The starting design is a 75-residue minibinder of four helices, set against a bacterial ASCH domain-containing protein. All structures here are computed rather than measured, and every verdict on binding likewise comes from a prediction of the interface.

Target sequence: MENREPLKPLLLAFPGPVRDQLVEAVLRGEKVSTTGLLAEYEAEREELPPVGERSALIDSGGREVAVVELTEVRVLPLGSVDLRHALDEGEGYTSVAAWRTAHEAFWHSAEMREGLGDPTFTVDDDTMVVAERFRVVERLD

Starting binder: MDDEEDEEEKRRRVRRELRRMYRKPFQHDPAAIEEIEEIFDRYGSLEEVFEELKERAEGDPYLMEEIEKIEREFQ

Predicted starting complex, target first:
């Protein structure tokens, strides 16, 4: 039985210091969440990722260093994102307000608005986001 | 539609595909998006854009393959 399809690569940032920081955060268990807009999935006609999906984390040298598994996918109002989720993004946020400010800057960018087909797109507490959680299930390094 | 308009539309589609690459599960990555936007702001032609993307992907055969796949789609 051909029982092992290659895992999809998980590419964080471009290779270099930013990827190194993010990969380290994942390997240390500091980064275990991420957040996207439901509207992005809808605009691209993409299904939400299934719980249990696995990927191979790729470091800056192009090496597979871990298997990462998606453990939770929630669609919830932006106003319901809590401190635990913001902390678990492993990017140094220490408050929901800081997390919110950074994400709003990204989501209100001209490029996001163009991708959504809405030049005045704005988020509010009722905007639906996709909160994803994951874990390292195997180290490969 | 004139040649300038066609080229602008092509650049917009390539930009969208590169950004889509970083919107998959686990991959909401503002740093990567900012690099893509910087490249498009700095370089006027898709040839230059792809040349710079490939330079930044040096050492990562997985990212290189994704960039080359997009490049082939728009040839």
């Amino acid at each position: 039985m051909e029982n092992r399809e290659p895992l999809k690569p998980l590419l964080l940032a471009f290779p270099g210091p930013v990827r190194d920081q993010l990969v380290e955060a994942v390997l240390r268990g500091e980064k275990v969440s991420t957040t996207g807009l439901l509207a992005e999935y809808e605009a691209e006609r993409e299904e939400l990722p299934p719980v249990g999906e696995r990927s191979a984390l790729i470091d800056s040298g192009g090496r597979e260093v871990a298997v990462v598994e998606l453990t939770e996918v929630r669609v919830l109002p932006l106003g319901s994102v809590d401190l635990r989720h913001a902390l678990d993004e492993g990017e140094g946020y220490t408050s929901v307000a800081a997390w919110r400010t950074a994400h709003e800057a990204f989501w209100h960018s001209a490029e996001m608005r163009e991708g959504l087909g809405d030049p005045t797109f704005t988020v509010d507490d009722d905007t639906m986001v996709v909160a994803e959680r994951f874990r390292v299930v195997e180290r490969l390094d | 539609m004139d040649d300038e308009e066609d080229e602008e539309e092509k650049r917009r589609r390539v930009r969208r595909e590169l950004r889509r690459m970083y919107r998959k599960p686990f991959q909401h990555d503002p740093a990567a998006i900012e690099e893509i936007e910087e490249i498009f702001d700095r370089y006027g032609s898709l040839e230059e854009v792809f040349e710079e993307l490939k330079e930044r992907a040096e050492g990562d055969p997985y990212l290189m393959e994704e960039i080359e796949k997009i490049e082939r789609e728009f040839q």

The binder's first helix presents R12, R20 and R23 to target glutamates, while its Y22 hydrogen-bonds to the backbone of target A13. In the following loop, F26 settles among target L10, V68, L70 and F134. The other helices gather around target F14, and nearby binder D60 forms a salt bridge with target R19. Each variant is made from, and compared with, the best design so far, called the parent sequence. Replacements always refer to the binder.

## Variant 1: R12K/D29I/D60W

Predicted affinity falls sharply with R12K/D29I/D60W. In the parent sequence, R12 pairs with target E114, D29 bonds to the backbone of target A13, and D60 pairs with target R19. The variant cannot be placed reliably, so its contacts are unknown. Lysine keeps the positive charge, making the lost aspartates the likelier cause, though neither is tested alone.

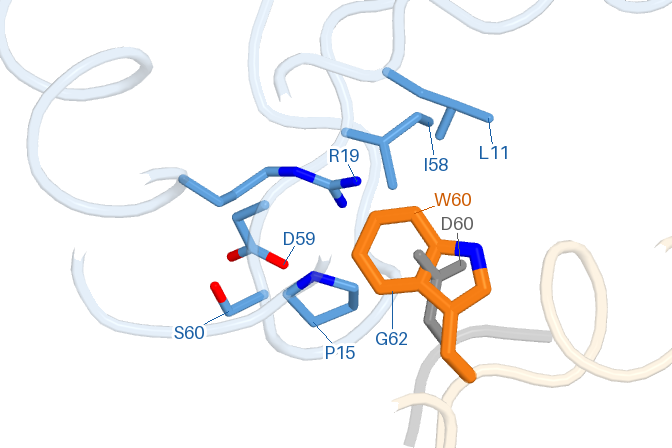
D60W beside target P15 and R19, with the old side chain gray, the new one orange and target residues blue. Each close-up shows one of several predicted models, with close polar atoms joined by dashes; a bond that most other predictions lack is treated as absent in the text.

## Variant 2: P25R/R56F/D60I

P25R/R56F/D60I is expected to be a much weaker binder. Originally P25 rests on target P49 and R56 on target F14, but no dependable arrangement emerges for their successors. Isoleucine cannot reproduce the salt bridge from D60 to target R19, which may account for part of the loss.

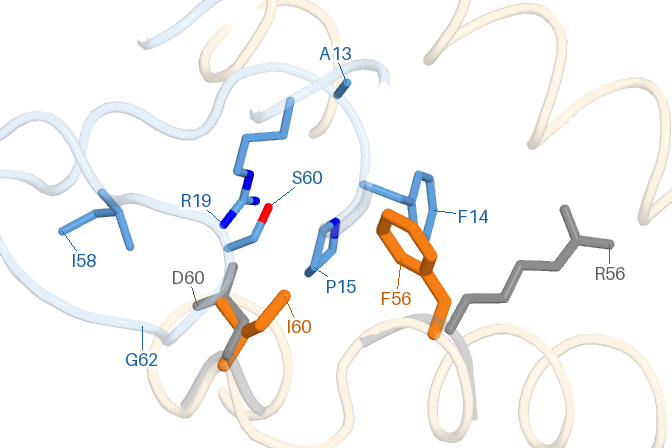
D60I and R56F near target F14, P15 and R19, overlaid on the parent's pose.

## Variant 3: Y62G

Y62G leaves predicted affinity essentially unchanged, and is not retained. The tyrosine lies against target P9, L11 and I58 and hydrogen-bonds to target E64, whereas glycine makes no lasting contact. Despite its apparent involvement, the ring seems dispensable.

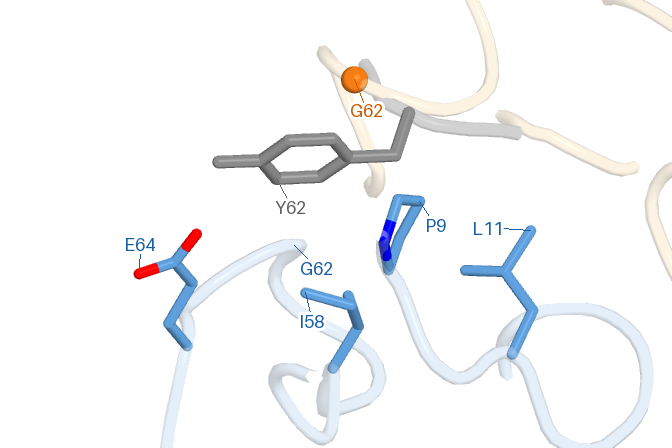
Y62G beside target P9, L11, I58 and E64.

## Variant 4: R12H/P25Y/G59S

The R12H/P25Y/G59S variant underperforms badly in silico. Its placement is too uncertain to yield contacts. Mostly neutral histidine would weaken the pairing with target E114, tyrosine removes proline's constraint on the loop, and serine could disturb the backbone hydrogen bond from G59 to target G62. Any of these might contribute.

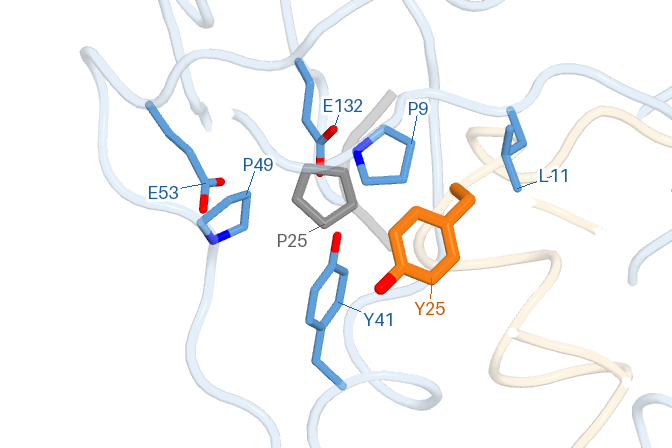
P25Y near target Y41, P49 and E53, superimposed on the parent's pose.

## Variant 5: Q27G

With Q27G, predicted affinity rises sharply. Glutamine leans on target L10; glycine instead bonds through its backbone to target E132, a role previously held by binder F26. Binder P25 shifts from target P49 to L10, and binder R23 gains contact with target Y41. Glycine's conformational freedom plausibly lets the loop fit more closely against the target's strands. This variant becomes the parent sequence.

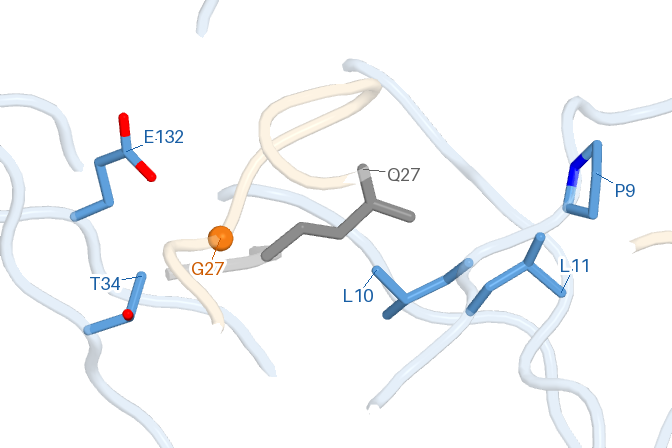
Q27G beside target L10, T34 and E132.

## Variant 6: R16L/Y22A/P61I

The modelled interface deteriorates severely under R16L/Y22A/P61I. In the parent sequence, R16 pairs with target E44, Y22 covers target L11 and bonds to the A13 backbone, and P61 only grazes target G62. No trustworthy pose remains. Removing the charge or the tyrosine could explain this, but their effects cannot be separated.

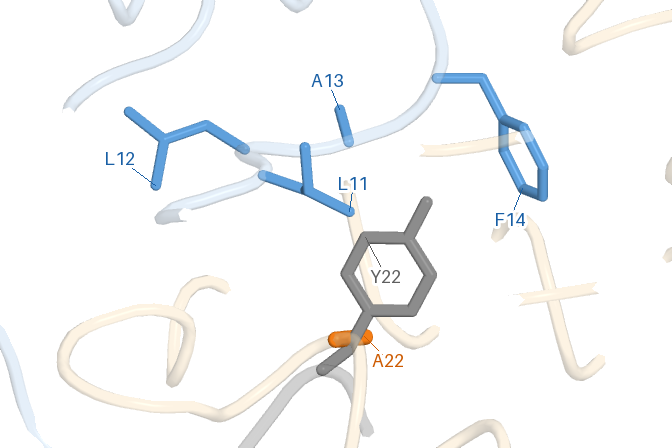
Y22A beside target L11, A13 and F14.

## Variant 7: F26V/E37K/L63R

F26V/E37K/L63R brings a large fall in predicted affinity. With no reliable complex to inspect, the reasons are conjectural. Valine may underfill the hydrophobic site around target L10, L70 and F134, and arginine brings charge where L63 meets target L11 and F14. Any benefit from replacing the acidic E37 near target E111 is outweighed.

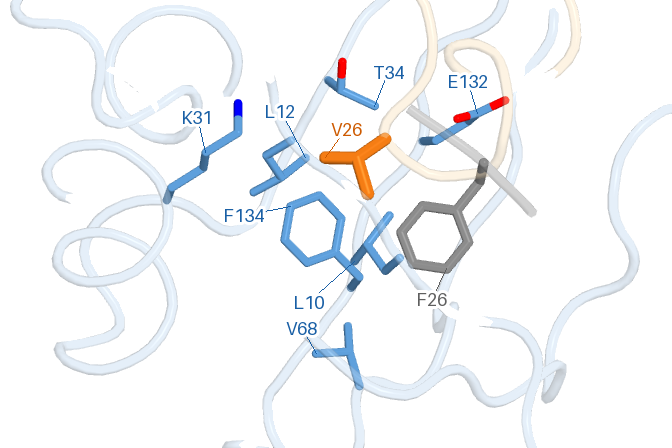
F26V near target L10, V68 and F134, laid over the parent's pose.

## Variant 8: G27Q/A31G/A32S

A far weaker binder is expected from G27Q/A31G/A32S. The restored glutamine loses glycine's backbone bond to target E132 and scarcely reaches target T34. G31 has no persistent partner, and although S32 gains a hydrogen bond to the target A13 backbone, binder D29 loses its own. The result agrees with variant 5, though glycine at position 31 may also loosen the second helix.

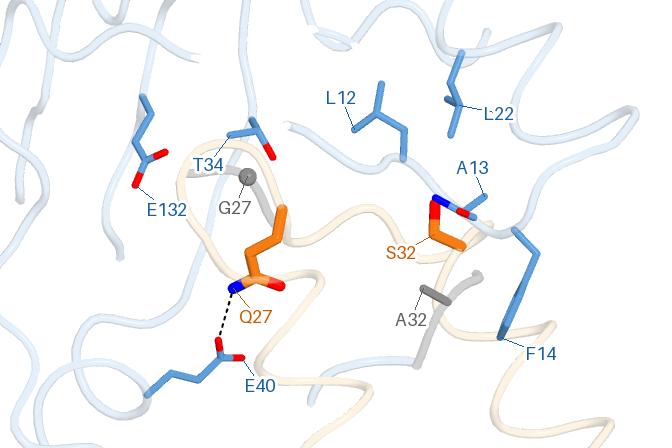
G27Q and A32S with target A13, T34 and E132.

## Variant 9: R20N/Y22L/H28Q

In silico, R20N/Y22L/H28Q underperforms by a wide margin. N20 trades a salt bridge with target E46 for a hydrogen bond to target E44. L22 still covers target L11 and A13 but lacks tyrosine's hydroxyl for the backbone bond. Q28 adds a hydrogen bond to target E40, while binder R23 loses its salt bridge there. The new neutral contacts apparently fail to compensate.

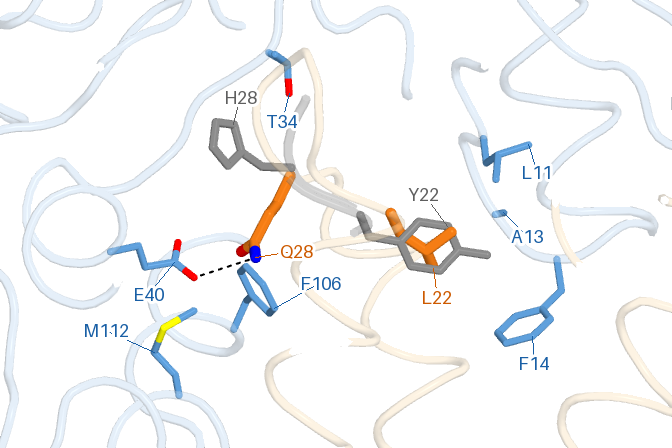
H28Q and Y22L with target L11, A13, T34 and E40.

## Variant 10: H28I/P30M/E37R

The modelled interface improves with H28I/P30M/E37R. Methionine extends proline's contact with target F106 to target H103. R37 only brushes target E111, but removes an acid from beside it, and I28 lacks histidine's backbone bond to target T34 in this model. Broader packing and reduced repulsion are both plausible causes. All three replacements enter the parent sequence.

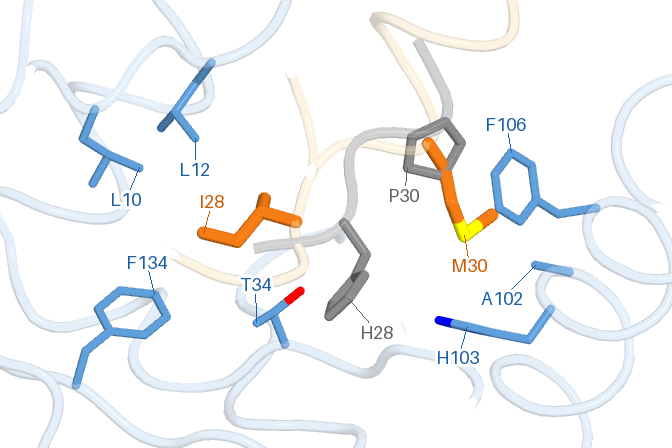
H28I and P30M with target T34, H103 and F106.

## Variant 11: E34L

E34L performs about as well as the parent sequence in silico, and is left behind. Glutamate and leucine both merely skim target F106, suggesting that this position is too peripheral for added hydrophobicity to help.

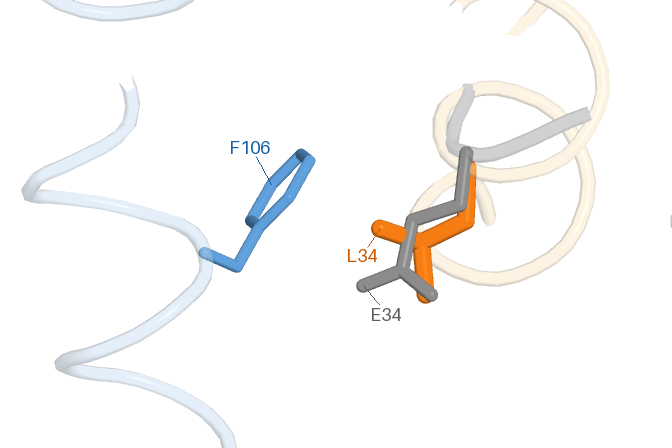
E34L beside target F106.

## Variant 12: R19K/R23E/L63W

Predicted affinity drops steeply for R19K/R23E/L63W. K19 preserves a salt bridge with target E40, but E23 exchanges arginine's bridges to target E40 and E46 for a like charge beside E40. W63 stays against target F14 and bonds to the target A13 backbone, as binder Y22 loses that bond. Charge reversal is a likely culprit, perhaps compounded by tryptophan displacing the tyrosine.

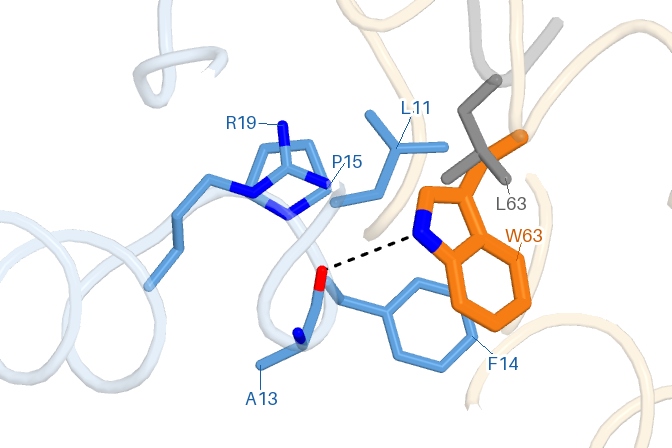
L63W beside target L11, A13 and F14.

## Variant 13: R15A/R19Y/E35Q

R15A/R19Y/E35Q is expected to be a stronger binder. Y19 gives up the salt bridge to target E40, but lies against target F106 and hydrogen-bonds to target E111. Q35 stays on target F14 and adds a bond to its backbone, which suits an amide. A15 forfeits bridges to target E111 and E114, while binder R12 and R16 gain contact with E111, perhaps making the lost arginine redundant. The replacements share the credit and are carried forward together.

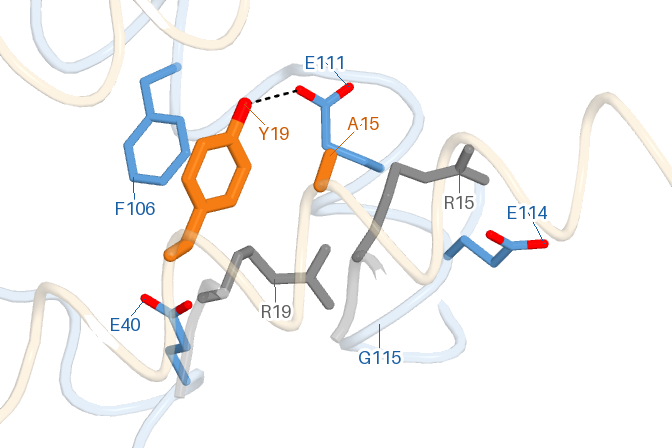
R19Y and R15A with target F106, E111 and E114.

## Variant 14: M30V/D60E/I67V

The modelled interface holds roughly steady with M30V/D60E/I67V. V30 keeps contact with target A102 and H103 but not F106, and V67 loses a marginal touch on target F14. E60 maintains the bridge to target R19 and reaches target I58 and G62, while binder G27 and G59 lose their backbone bonds to the target. Gains and losses may cancel, and the parent sequence stands.

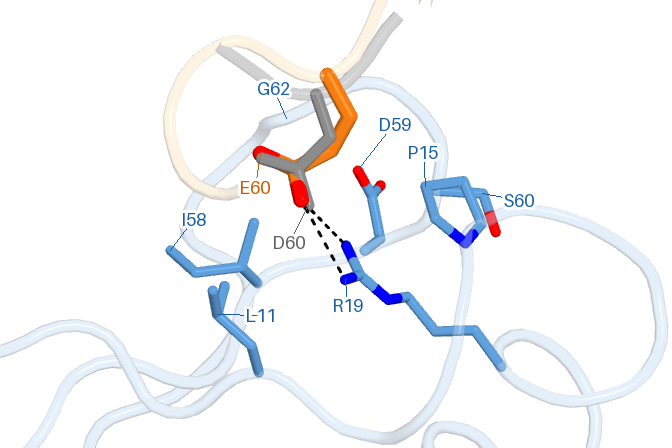
D60E beside target P15, R19, I58 and G62.

## Variant 15: P25V/Q35M/D60E

With P25V/Q35M/D60E, predicted affinity falls. V25 retains target L10 but loses S55, and M35 touches target F14 without glutamine's hydrogen bond. E60 makes the same contacts as in variant 14, which points tentatively to the lost proline or amide as the cause.

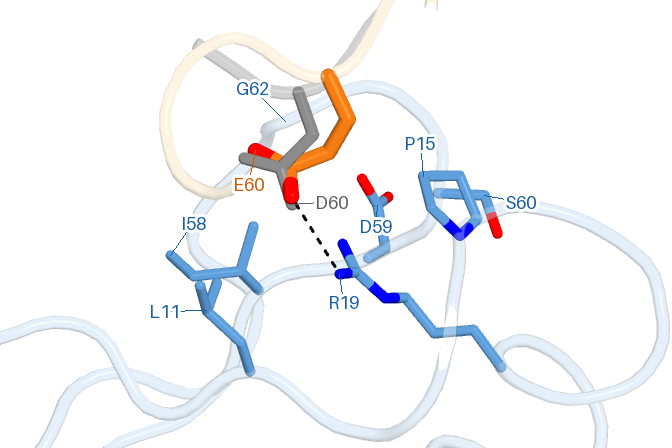
D60E in this variant, with target P15, R19 and I58.

## Variant 16: R16F/R23V/D60S

R16F/R23V/D60S greatly underperforms the parent sequence in silico. F16 finds packing around target M112 but cannot keep arginine's bridge to target E114. V23 loses the bridges to target E40 and E46, and S60 hardly reaches target R19. Each replacement removes a complementary charge, and the new packing seems a poor substitute.

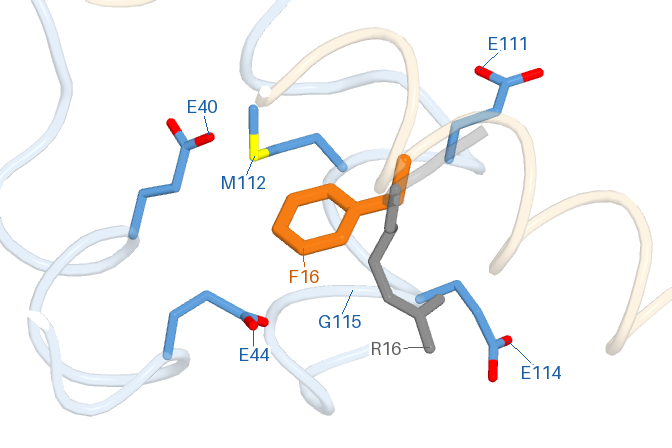
R16F among target E40, E44, M112 and E114.

## Variant 17: F26L

F26L makes no appreciable difference to predicted affinity and is not adopted. Leucine loses target P49 but still meets target L10, L70 and F134, while binder G27 gains a backbone bond to target T34. An aromatic ring therefore appears unnecessary here.

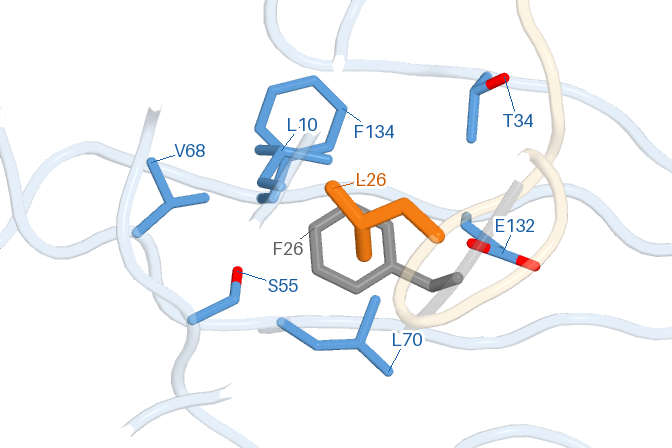
F26L among target L10, L70 and F134.

## The resulting design and the target's preferences

The best design overall is variant 13, which carries R15A/R19Y/Q27G/H28I/P30M/E35Q/E37R. Its interface is confidently modelled, and it is expected to be a much stronger binder than the starting design.

Final binder: MDDEEDEEEKRRRVARELYRMYRKPFGIDMAAIEQIREIFDRYGSLEEVFEELKERAEGDPYLMEEIEKIEREFQ

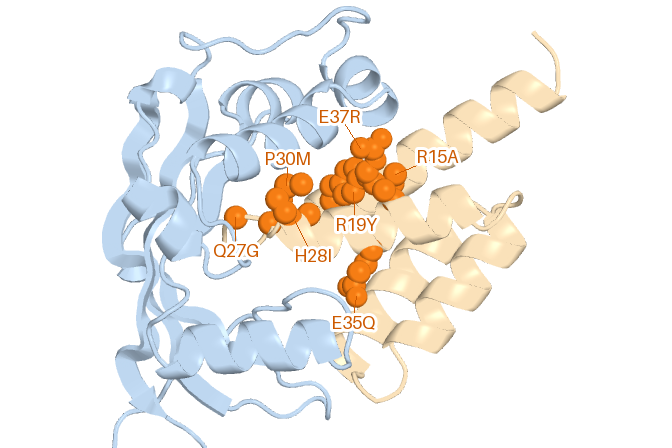
The final complex, with the target pale blue, the binder pale orange and side chains that differ from the start as orange spheres.

The predictions favor a binder loop that lies close against the target's strands. Glycine at position 27, bonding to target E132, is the only replacement shown to help by itself. Beside it, position 26 suits a sizeable hydrophobic residue, either phenylalanine or leucine, against target L10, L70 and F134.

They also favor complementary charge: binder arginines at 12, 16, 20, 23 and 37 facing target E40, E44, E46, E111 and E114, and an acid at 60 facing target R19. Binder Y19, M30 and I33 cover target F106, while binder I36, L53 and L63 surround target F14. Binder Y22 and Q35 combine packing with hydrogen bonds to the target backbone at A13 and F14. Binder positions 34 and 62 appear more tolerant.

The changes to avoid, according to the predictions, are restoring glutamine at 27, removing or reversing the charge at 23 or 60, giving up tyrosine at 22 or proline at 25, and placing charge or bulk at 63. Apart from position 27, these cautions rest on combined replacements, so the cost of each alone remains an inference.